User: Here are a target, the UPF0102 protein DES45_104417 from Hyphomicrobiales, and a nanobody designed against it.

Target: MRNALERRRATFLRGLGAERVALLFLLMKGYRPLARRYAAAGGEIDLIVMRGDTIAFVEVKARGLMDDALAAITPAKRRRFSRAARAWLSRHPWAATKTWRADAVFVAPRRWPRHLPAAFELEMS

Starting nanobody: QVQLQESGGGLVQPGGSLRLSCAASGSISSILGMGWYRQAPGKQREQVATIPFDGSTYYADSVKGRFTISRDNAKNTVYLQMNSLKPEDTAVYYCNAYVLRSSGDIVESWGQGTQVTVSS

Predicted complex (target, then binder):
Amino acid sequence: MRNALERRRATFLRGLGAERVALLFLLMKGYRPLARRYAAAGGEIDLIVMRGDTIAFVEVKARGLMDDALAAITPAKRRRFSRAARAWLSRHPWAATKTWRADAVFVAPRRWPRHLPAAFELEMS
Amino acid sequence: QVQLQESGGGLVQPGGSLRLSCAASGSISSILGMGWYRQAPGKQREQVATIPFDGSTYYADSVKGRFTISRDNAKNTVYLQMNSLKPEDTAVYYCNAYVLRSSGDIVESWGQGTQVTVSS
Repeated sequence: MRNALERRRATFLRGLGAERVALLFLLMKGYRPLARRYAAAGGEIDLIVMRGDTIAFVEVKARGLMDDALAAITPAKRRRFSRAARAWLSRHPWAATKTWRADAVFVAPRRWPRHLPAAFELEMS
Repeated sequence: QVQLQESGGGLVQPGGSLRLSCAASGSISSILGMGWYRQAPGKQREQVATIPFDGSTYYADSVKGRFTISRDNAKNTVYLQMNSLKPEDTAVYYCNAYVLRSSGDIVESWGQGTQVTVSS
């Protein structure tokens, strides 16, 4: 009975797509969505979420090993991501008093996601 | 289309216990997880405990060790066992469900809430 439920859950999660699985996982941890697929200033952010005093700008990685996925967040990608984060913040002045963080969520087949808070530094200047 | 009905709230002395129940009906096959949130007067609604479909549990730090979330799959009901209650636990407690819509969006369905009052 347990194995049948686990197999159904794994199949269901696989069918949702990586960004939806990441969003569900973050919702379960108490985060609230502010934006999805935000694009601005030549960059893109998969999810923008908030919990308490923290705003997290989230990169979702759906492929490969975690070490490879972290390496794929190159300095150029970090700069583009940070530009989009600054653009979002400029349009939401209320967020100026919050703590800003760049996070990653790693989604692999048949596995519950892994959330890495503060996966890299935002370049805010 | 998910309907949630909470029960079990009430007035209790500090140190006491309550058990909240939330029964889900409607499109229950679309539910990805359920949880309990609470809102005290003048405060924002905050997570208390959640239980996704796989049975993992997540708790707010302020309730760890005192509250336990559980699920009865046959009844589509989640419970919140609240022990060692404190005046700070006074709030309206809301059940929610994380629901997958046909559009692919994940949305939240909410119950009406049940009052828990812990008074000295």

Where do they meet?

Model: The site is a largely helical, hydrophobic patch around the target's Phe12, Leu24, Leu27 and Met28, bordered by its Arg9, Arg20 and Trp112. Numbering is sequential along each chain, not an antibody scheme. Every structure and outcome here is computed, and none is measured.

User: The first step changes binder proline 52 to glutamine and tyrosine 58 to lysine, both in CDR2. Pro52 rests on target Met28 and Trp112, and Tyr58 on target Phe25 and Met28. Is this variant going to bind worse?

Model: Yes, worse, by prediction, so the starting design remains the current lead. No reliable pose emerges, but polar side chains probably suit this greasy surface poorly.

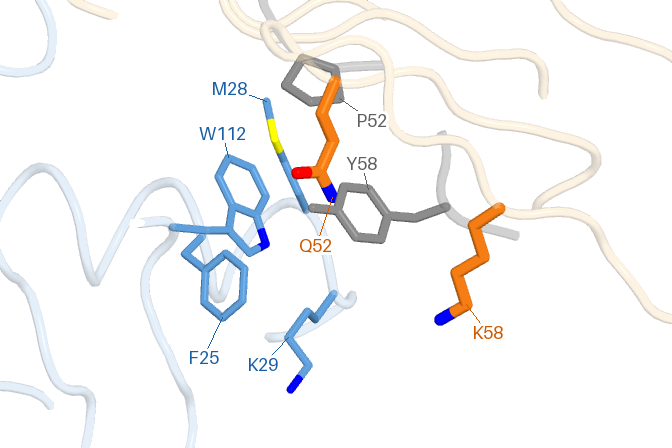
Proline 52 to glutamine and tyrosine 58 to lysine near target Phe25, Met28 and Trp112, with old side chains gray, new ones orange and target residues blue. The close-ups each come from a single predicted structure, whose polar contacts are dashed; the text follows the consensus of the predictions, so the two can differ.

User: Next come proline 52 to alanine and, in CDR3, tyrosine 98 to phenylalanine. Tyr98 lies against target Leu24, Leu27 and Met28 and hydrogen-bonds to Leu27's backbone. Is binding enhanced?

Model: Yes, it is predicted to be enhanced, and this becomes the current lead. Ala52 keeps the proline's partners, while Phe98 retains target Leu27 and Met28 without the hydrogen bond. Nonpolar contact may be enough here, though neither substitution can be credited alone.

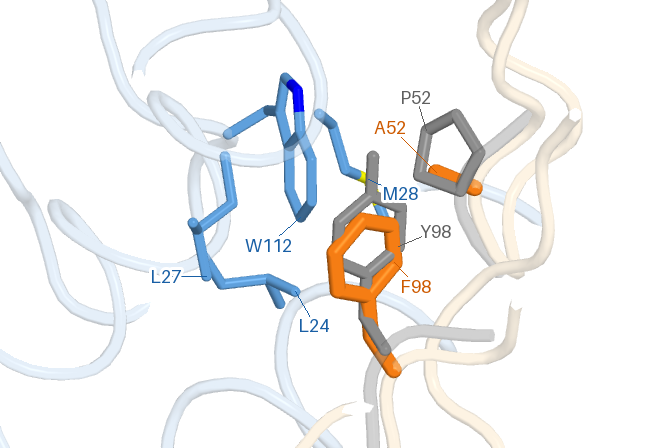
Tyrosine 98 to phenylalanine and proline 52 to alanine, with target Leu24, Leu27, Met28 and Trp112.

User: In CDR1, Leu32 touches target Phe12 and Leu24. In CDR2, Asp54 touches target Leu5 and forms a salt bridge with Arg9. Could leucine 32 to lysine with aspartate 54 to tyrosine give a tighter hold?

Model: No, the modelled hold is looser. Lys32 keeps the same neighbors, and Tyr54 meets target Phe12, which binder Phe53 loses. Placing a charge among hydrophobic residues while removing a salt bridge is a plausible cost.

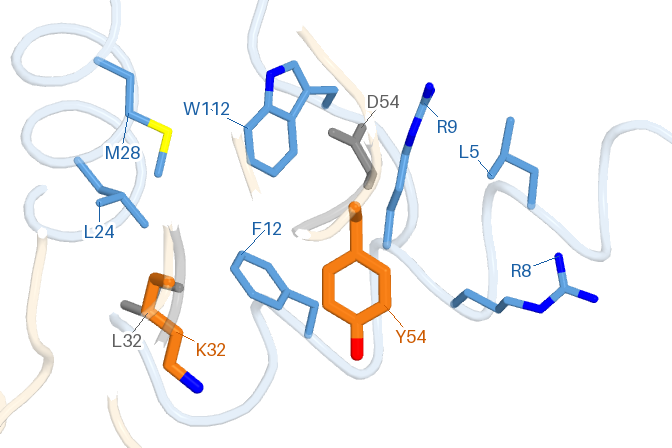
Aspartate 54 to tyrosine and leucine 32 to lysine, with target Arg9, Phe12 and Leu24.

User: In CDR3, Asp105 grazes target Arg20, and Ile106 sits on Arg20 and Leu24. Does aspartate 105 to glutamate with isoleucine 106 to valine render the binder less effective?

Model: Yes, far less effective in the prediction, with no trustworthy pose. Valine may cover the target's Leu24 less well, but there are no contacts to confirm that.

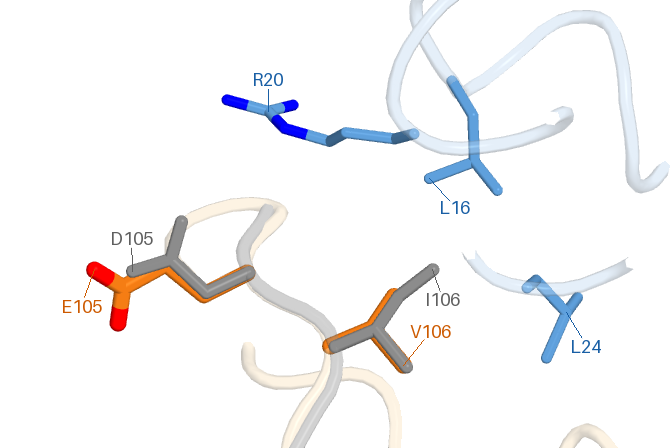
Isoleucine 106 to valine and aspartate 105 to glutamate, overlaid on the earlier pose near target Leu16, Arg20 and Leu24.

User: Take aspartate 54 to arginine and aspartate 105 to proline, at the residues facing target Arg9 and Arg20 respectively. Is this variant going to bind worse?

Model: Yes, it is expected to bind worse. Arg54 lies on target Trp112, and Pro105 only brushes target Arg36. Despite some gains elsewhere, the salt bridge goes and binder Ile106 loses target Arg20. Extra positive charge probably suits this arginine-rich edge badly.

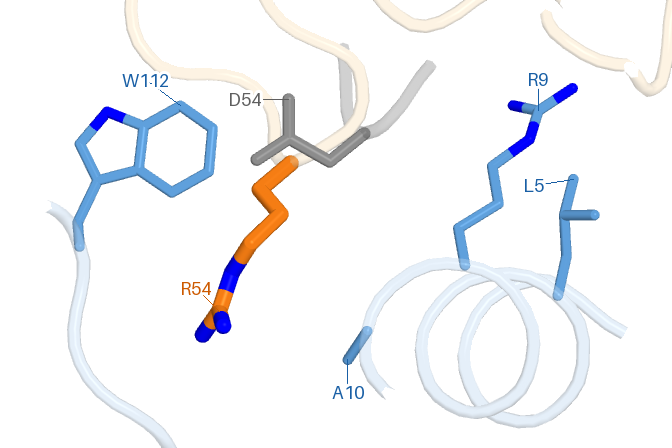
Aspartate 54 to arginine, with target Leu5, Arg9, Ala10 and Trp112.

User: Is binding enhanced by leucine 32 to proline with aspartate 54 to glycine? Those are the residues on target Phe12 and Arg9, respectively.

Model: No, predicted binding is greatly diminished, and the pose is uncertain. Proline restricts the backbone and glycine loosens it, so either might disturb its loop.

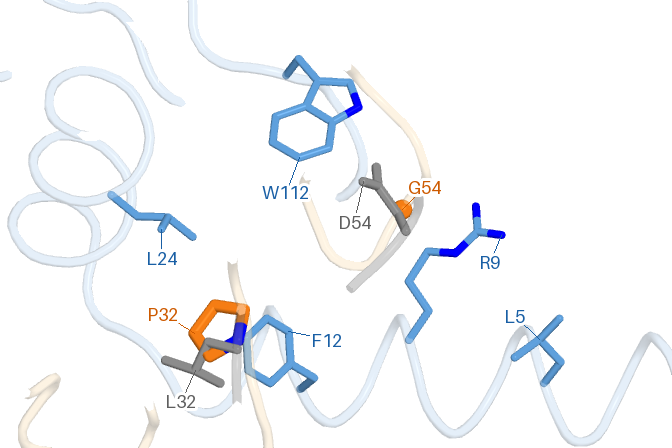
Leucine 32 to proline and aspartate 54 to glycine, with target Arg9, Phe12 and Leu24.

User: Binder Gly33 just reaches target Met28, and Ile106 still lies on target Arg20 and Leu24. Could glycine 33 to proline with isoleucine 106 to leucine tighten the hold?

Model: No, the computed hold is much looser, with no dependable placement. Proline may strain CDR1, or position 106 may need isoleucine's particular shape.

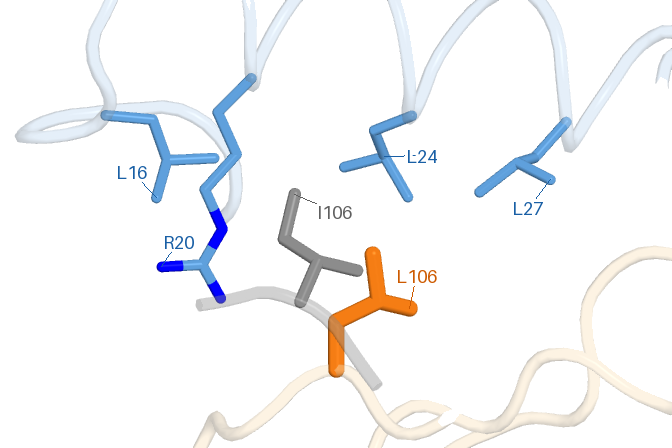
Isoleucine 106 to leucine, with target Leu16, Arg20, Leu24 and Leu27.

User: Binder Ile51 makes only glancing contact with target Met28, while Asp54 pairs with target Arg9. Does isoleucine 51 to leucine with aspartate 54 to serine make the binder less effective?

Model: Yes, it is predicted to be far less effective, and the current lead stands. Serine cannot form the salt bridge, but without a credible pose the cause stays open.

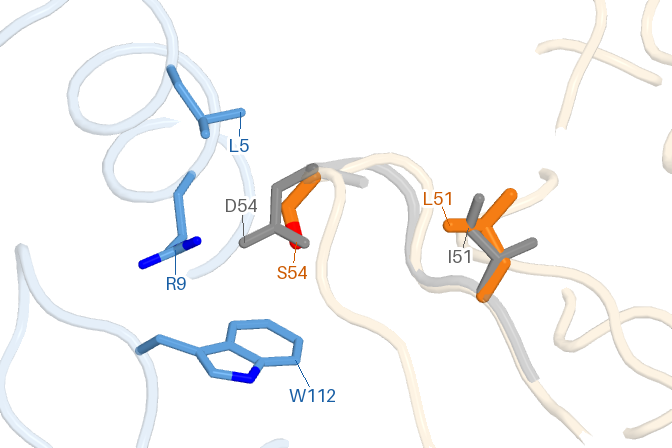
Aspartate 54 to serine and isoleucine 51 to leucine, overlaid on the earlier pose near target Leu5, Arg9 and Trp112.

User: Binder Tyr58 now touches target Met28 and Lys29 and hydrogen-bonds to Trp112, while Arg101 has no lasting contact. Is the variant with tyrosine 58 to phenylalanine and arginine 101 to serine going to bind worse?

Model: No, better, according to the prediction, and it becomes the current lead. Phe58 adds target Phe25 to Met28 and Lys29, and binder Ser56 takes over hydrogen bonding to Trp112. Ser101 stays clear of the target. Better ring packing may help, as may shedding a positive charge.

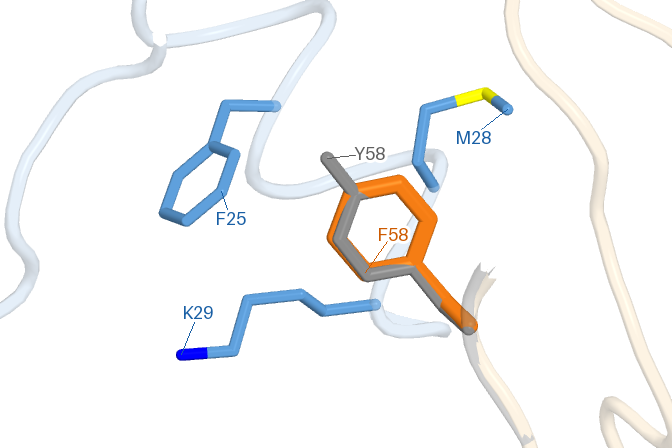
Tyrosine 58 to phenylalanine, with the two designs overlaid near target Phe25, Met28 and Lys29.

User: Binder Ser56 has that bond to target Trp112, and Glu108 makes no steady contact. Is binding enhanced by serine 56 to threonine with glutamate 108 to glutamine?

Model: Yes, modelled binding is enhanced, and both are carried forward. Thr56 keeps the bond and also presses against the tryptophan, probably through its added methyl group. Gln108 remains out of contact, though an indirect contribution is possible.

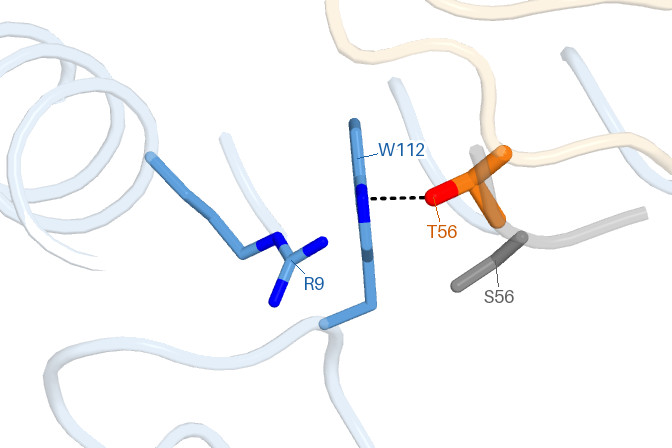
Serine 56 to threonine, with target Arg9 and Trp112.

User: In the current lead, Leu32 rests on target Phe12 and Leu24, and Asp105 forms a salt bridge with target Arg36. Could leucine 32 to phenylalanine with aspartate 105 to glutamine give a tighter hold?

Model: Yes, a tighter hold is predicted, making this the current lead. Phe32 spans target Arg9, Phe12 and Leu13, and the backbones of binder Ile28 and Ile31 gain hydrogen bonds to Arg9. Gln105 only skims target Arg20. The larger ring may seat CDR1 against the helix well enough to outweigh the lost salt bridge.

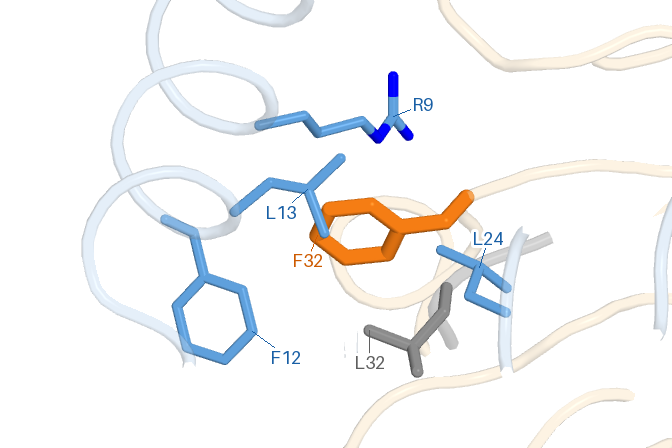
Leucine 32 to phenylalanine, with target Arg9, Phe12, Leu13 and Leu24.

User: Binder Ser102 brushes target Phe12, and Ser103 brushes target Leu16 and Arg20. Does serine 102 to arginine with serine 103 to valine render the binder less effective?

Model: No, it is computed to be about equally effective, and neither substitution is kept. Arg102 hardly touches target Phe12, or Val103 target Arg20, suggesting that these positions lie at the rim.

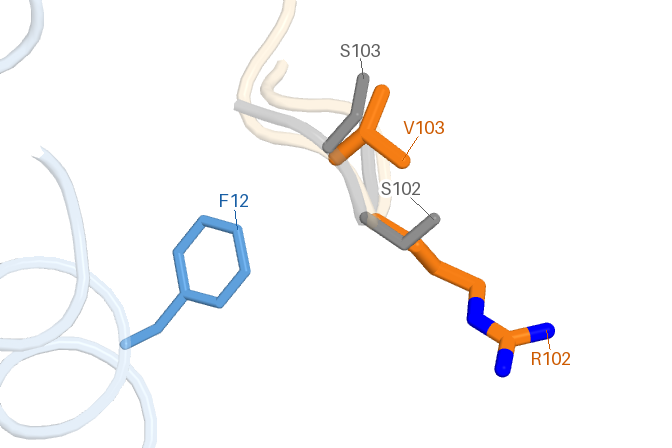
Serine 103 to valine and serine 102 to arginine, with target Phe12.

User: Binder Ile28 bonds to target Arg9 through its backbone, and Thr50 touches target Met28 and hydrogen-bonds to its backbone. Is the variant with isoleucine 28 to glutamine and threonine 50 to asparagine going to bind worse?

Model: No, about equally in the prediction, so the current lead stays. Both new residues keep those contacts, likely because a backbone bond needs no particular side chain and asparagine can also donate a hydrogen bond.

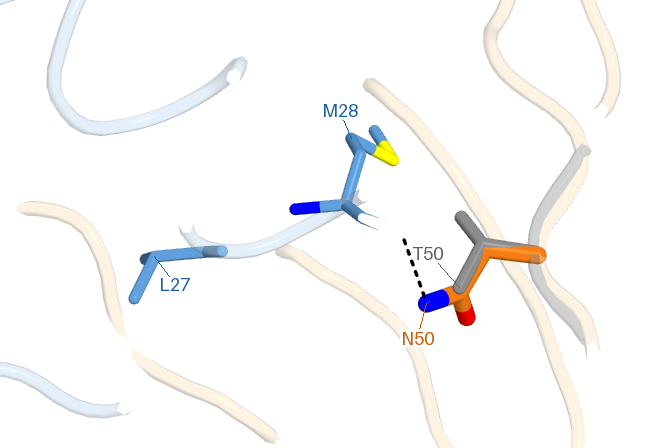
Threonine 50 to asparagine, with target Leu27 and Met28.

User: Binder Ser29 grazes target Leu5 and Arg9, while Phe53 nestles among target Glu6, Arg9, Ala10, Leu13 and Trp112. Is binding enhanced by serine 29 to tyrosine with phenylalanine 53 to arginine?

Model: No, it is expected to be sharply diminished. The binder shifts, Tyr29 finds no steady partner, and Arg53 touches only target Phe12. CDR1 loses its backbone bonds to target Arg9, although binder Asp54 forms a salt bridge there. The ring at 53 probably helps anchor the pose.

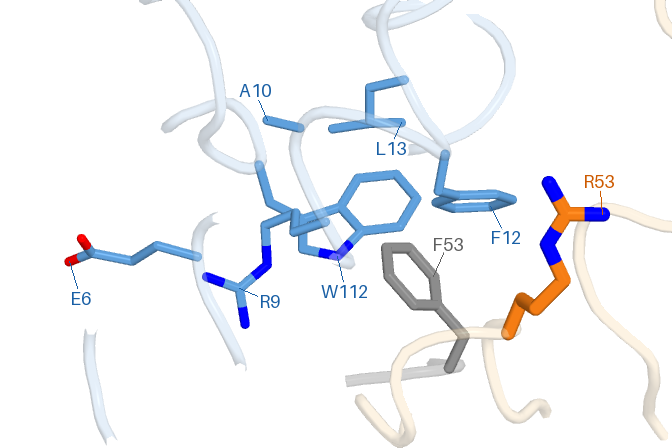
Phenylalanine 53 to arginine, with target Glu6, Arg9, Ala10, Phe12, Leu13 and Trp112.

User: Binder Phe32 and Phe53 both lie against target Arg9 and Leu13. Could phenylalanine 32 to lysine with phenylalanine 53 to methionine tighten the hold?

Model: No, the predicted hold is looser. The pose moves, both new residues touch only target Phe12, and CDR1's backbone bonds again give way to the Asp54 salt bridge. Flexible chains seem to be poor replacements for these rings.

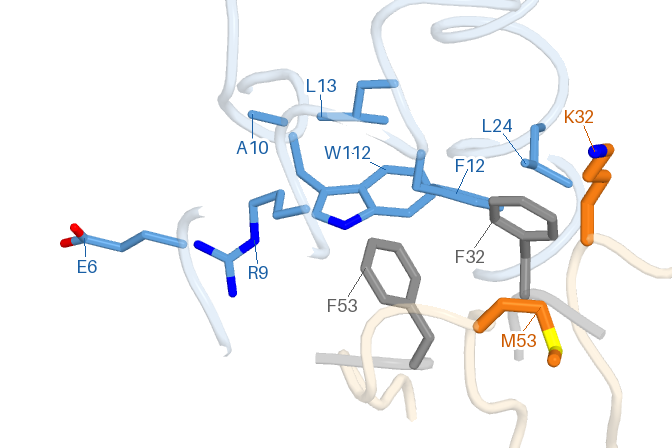
Phenylalanine 32 to lysine and phenylalanine 53 to methionine, with target Arg9, Phe12, Leu13 and Trp112.

User: Binder Asp54 now leans on target Trp112 and hydrogen-bonds to it, and Phe58 covers target Phe25, Met28 and Lys29. Does aspartate 54 to tyrosine with phenylalanine 58 to isoleucine make the binder less effective?

Model: Yes, far less effective, as modelled. Tyr54 takes over target Ala10 and Leu13 from binder Phe53, apparently crowding it out, and Ile58 misses target Phe25. Binder Arg71 also comes close to target Arg9, where like charges may repel.

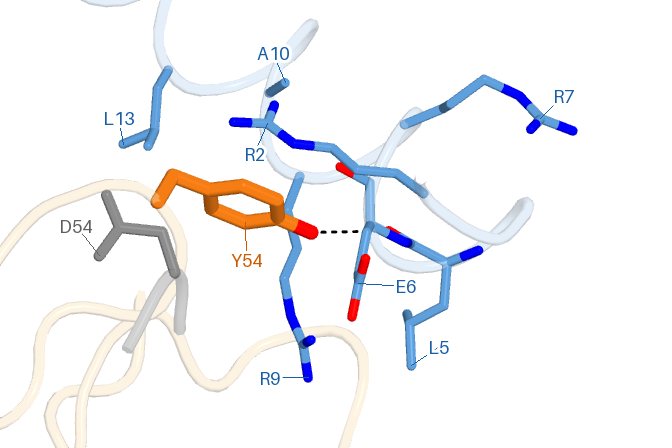
Aspartate 54 to tyrosine, with target Glu6, Arg9, Ala10 and Leu13.

User: Which design comes out best overall?

Model: The one completed by leucine 32 to phenylalanine and aspartate 105 to glutamine. It also carries Ala52, Thr56, Phe58, Phe98, Ser101 and Gln108. It is predicted to bind far better than the start, with a confidently modelled interface.

Final nanobody: QVQLQESGGGLVQPGGSLRLSCAASGSISSIFGMGWYRQAPGKQREQVATIAFDGTTFYADSVKGRFTISRDNAKNTVYLQMNSLKPEDTAVYYCNAFVLSSSGQIVQSWGQGTQVTVSS

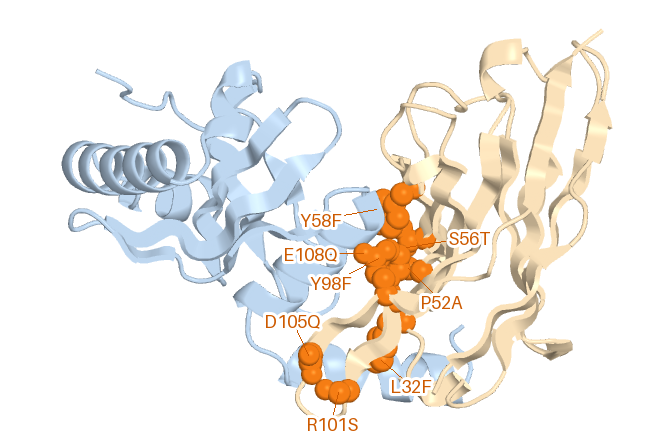
The whole final complex, with the target pale blue, the binder pale orange and side chains that differ from the start as orange spheres.

User: So what does this target want from a binder?

Model: The predictions favor phenylalanines at binder positions 32 and 53 against the helix bearing target Arg9 and Leu13, and at 58 and 98 around target Met28. They favor a small Ala52, with Asp54 and Thr56 hydrogen-bonding to target Trp112, and Ile106 along target Arg20, Leu23, Leu24 and Leu27. Hydrogen bonds also join CDR1's backbone to target Arg9, and binder Gln47 and Thr50 to target Met28's backbone. Binder positions 28, 50, 102 and 103 tolerate the substitutions tried.

The predictions argue against positive charges at 32, 53, 54 or 58, prolines at 32 or 33, and replacing Asp54 or Ile106. Because every step pairs substitutions, these preferences for individual positions remain inferences.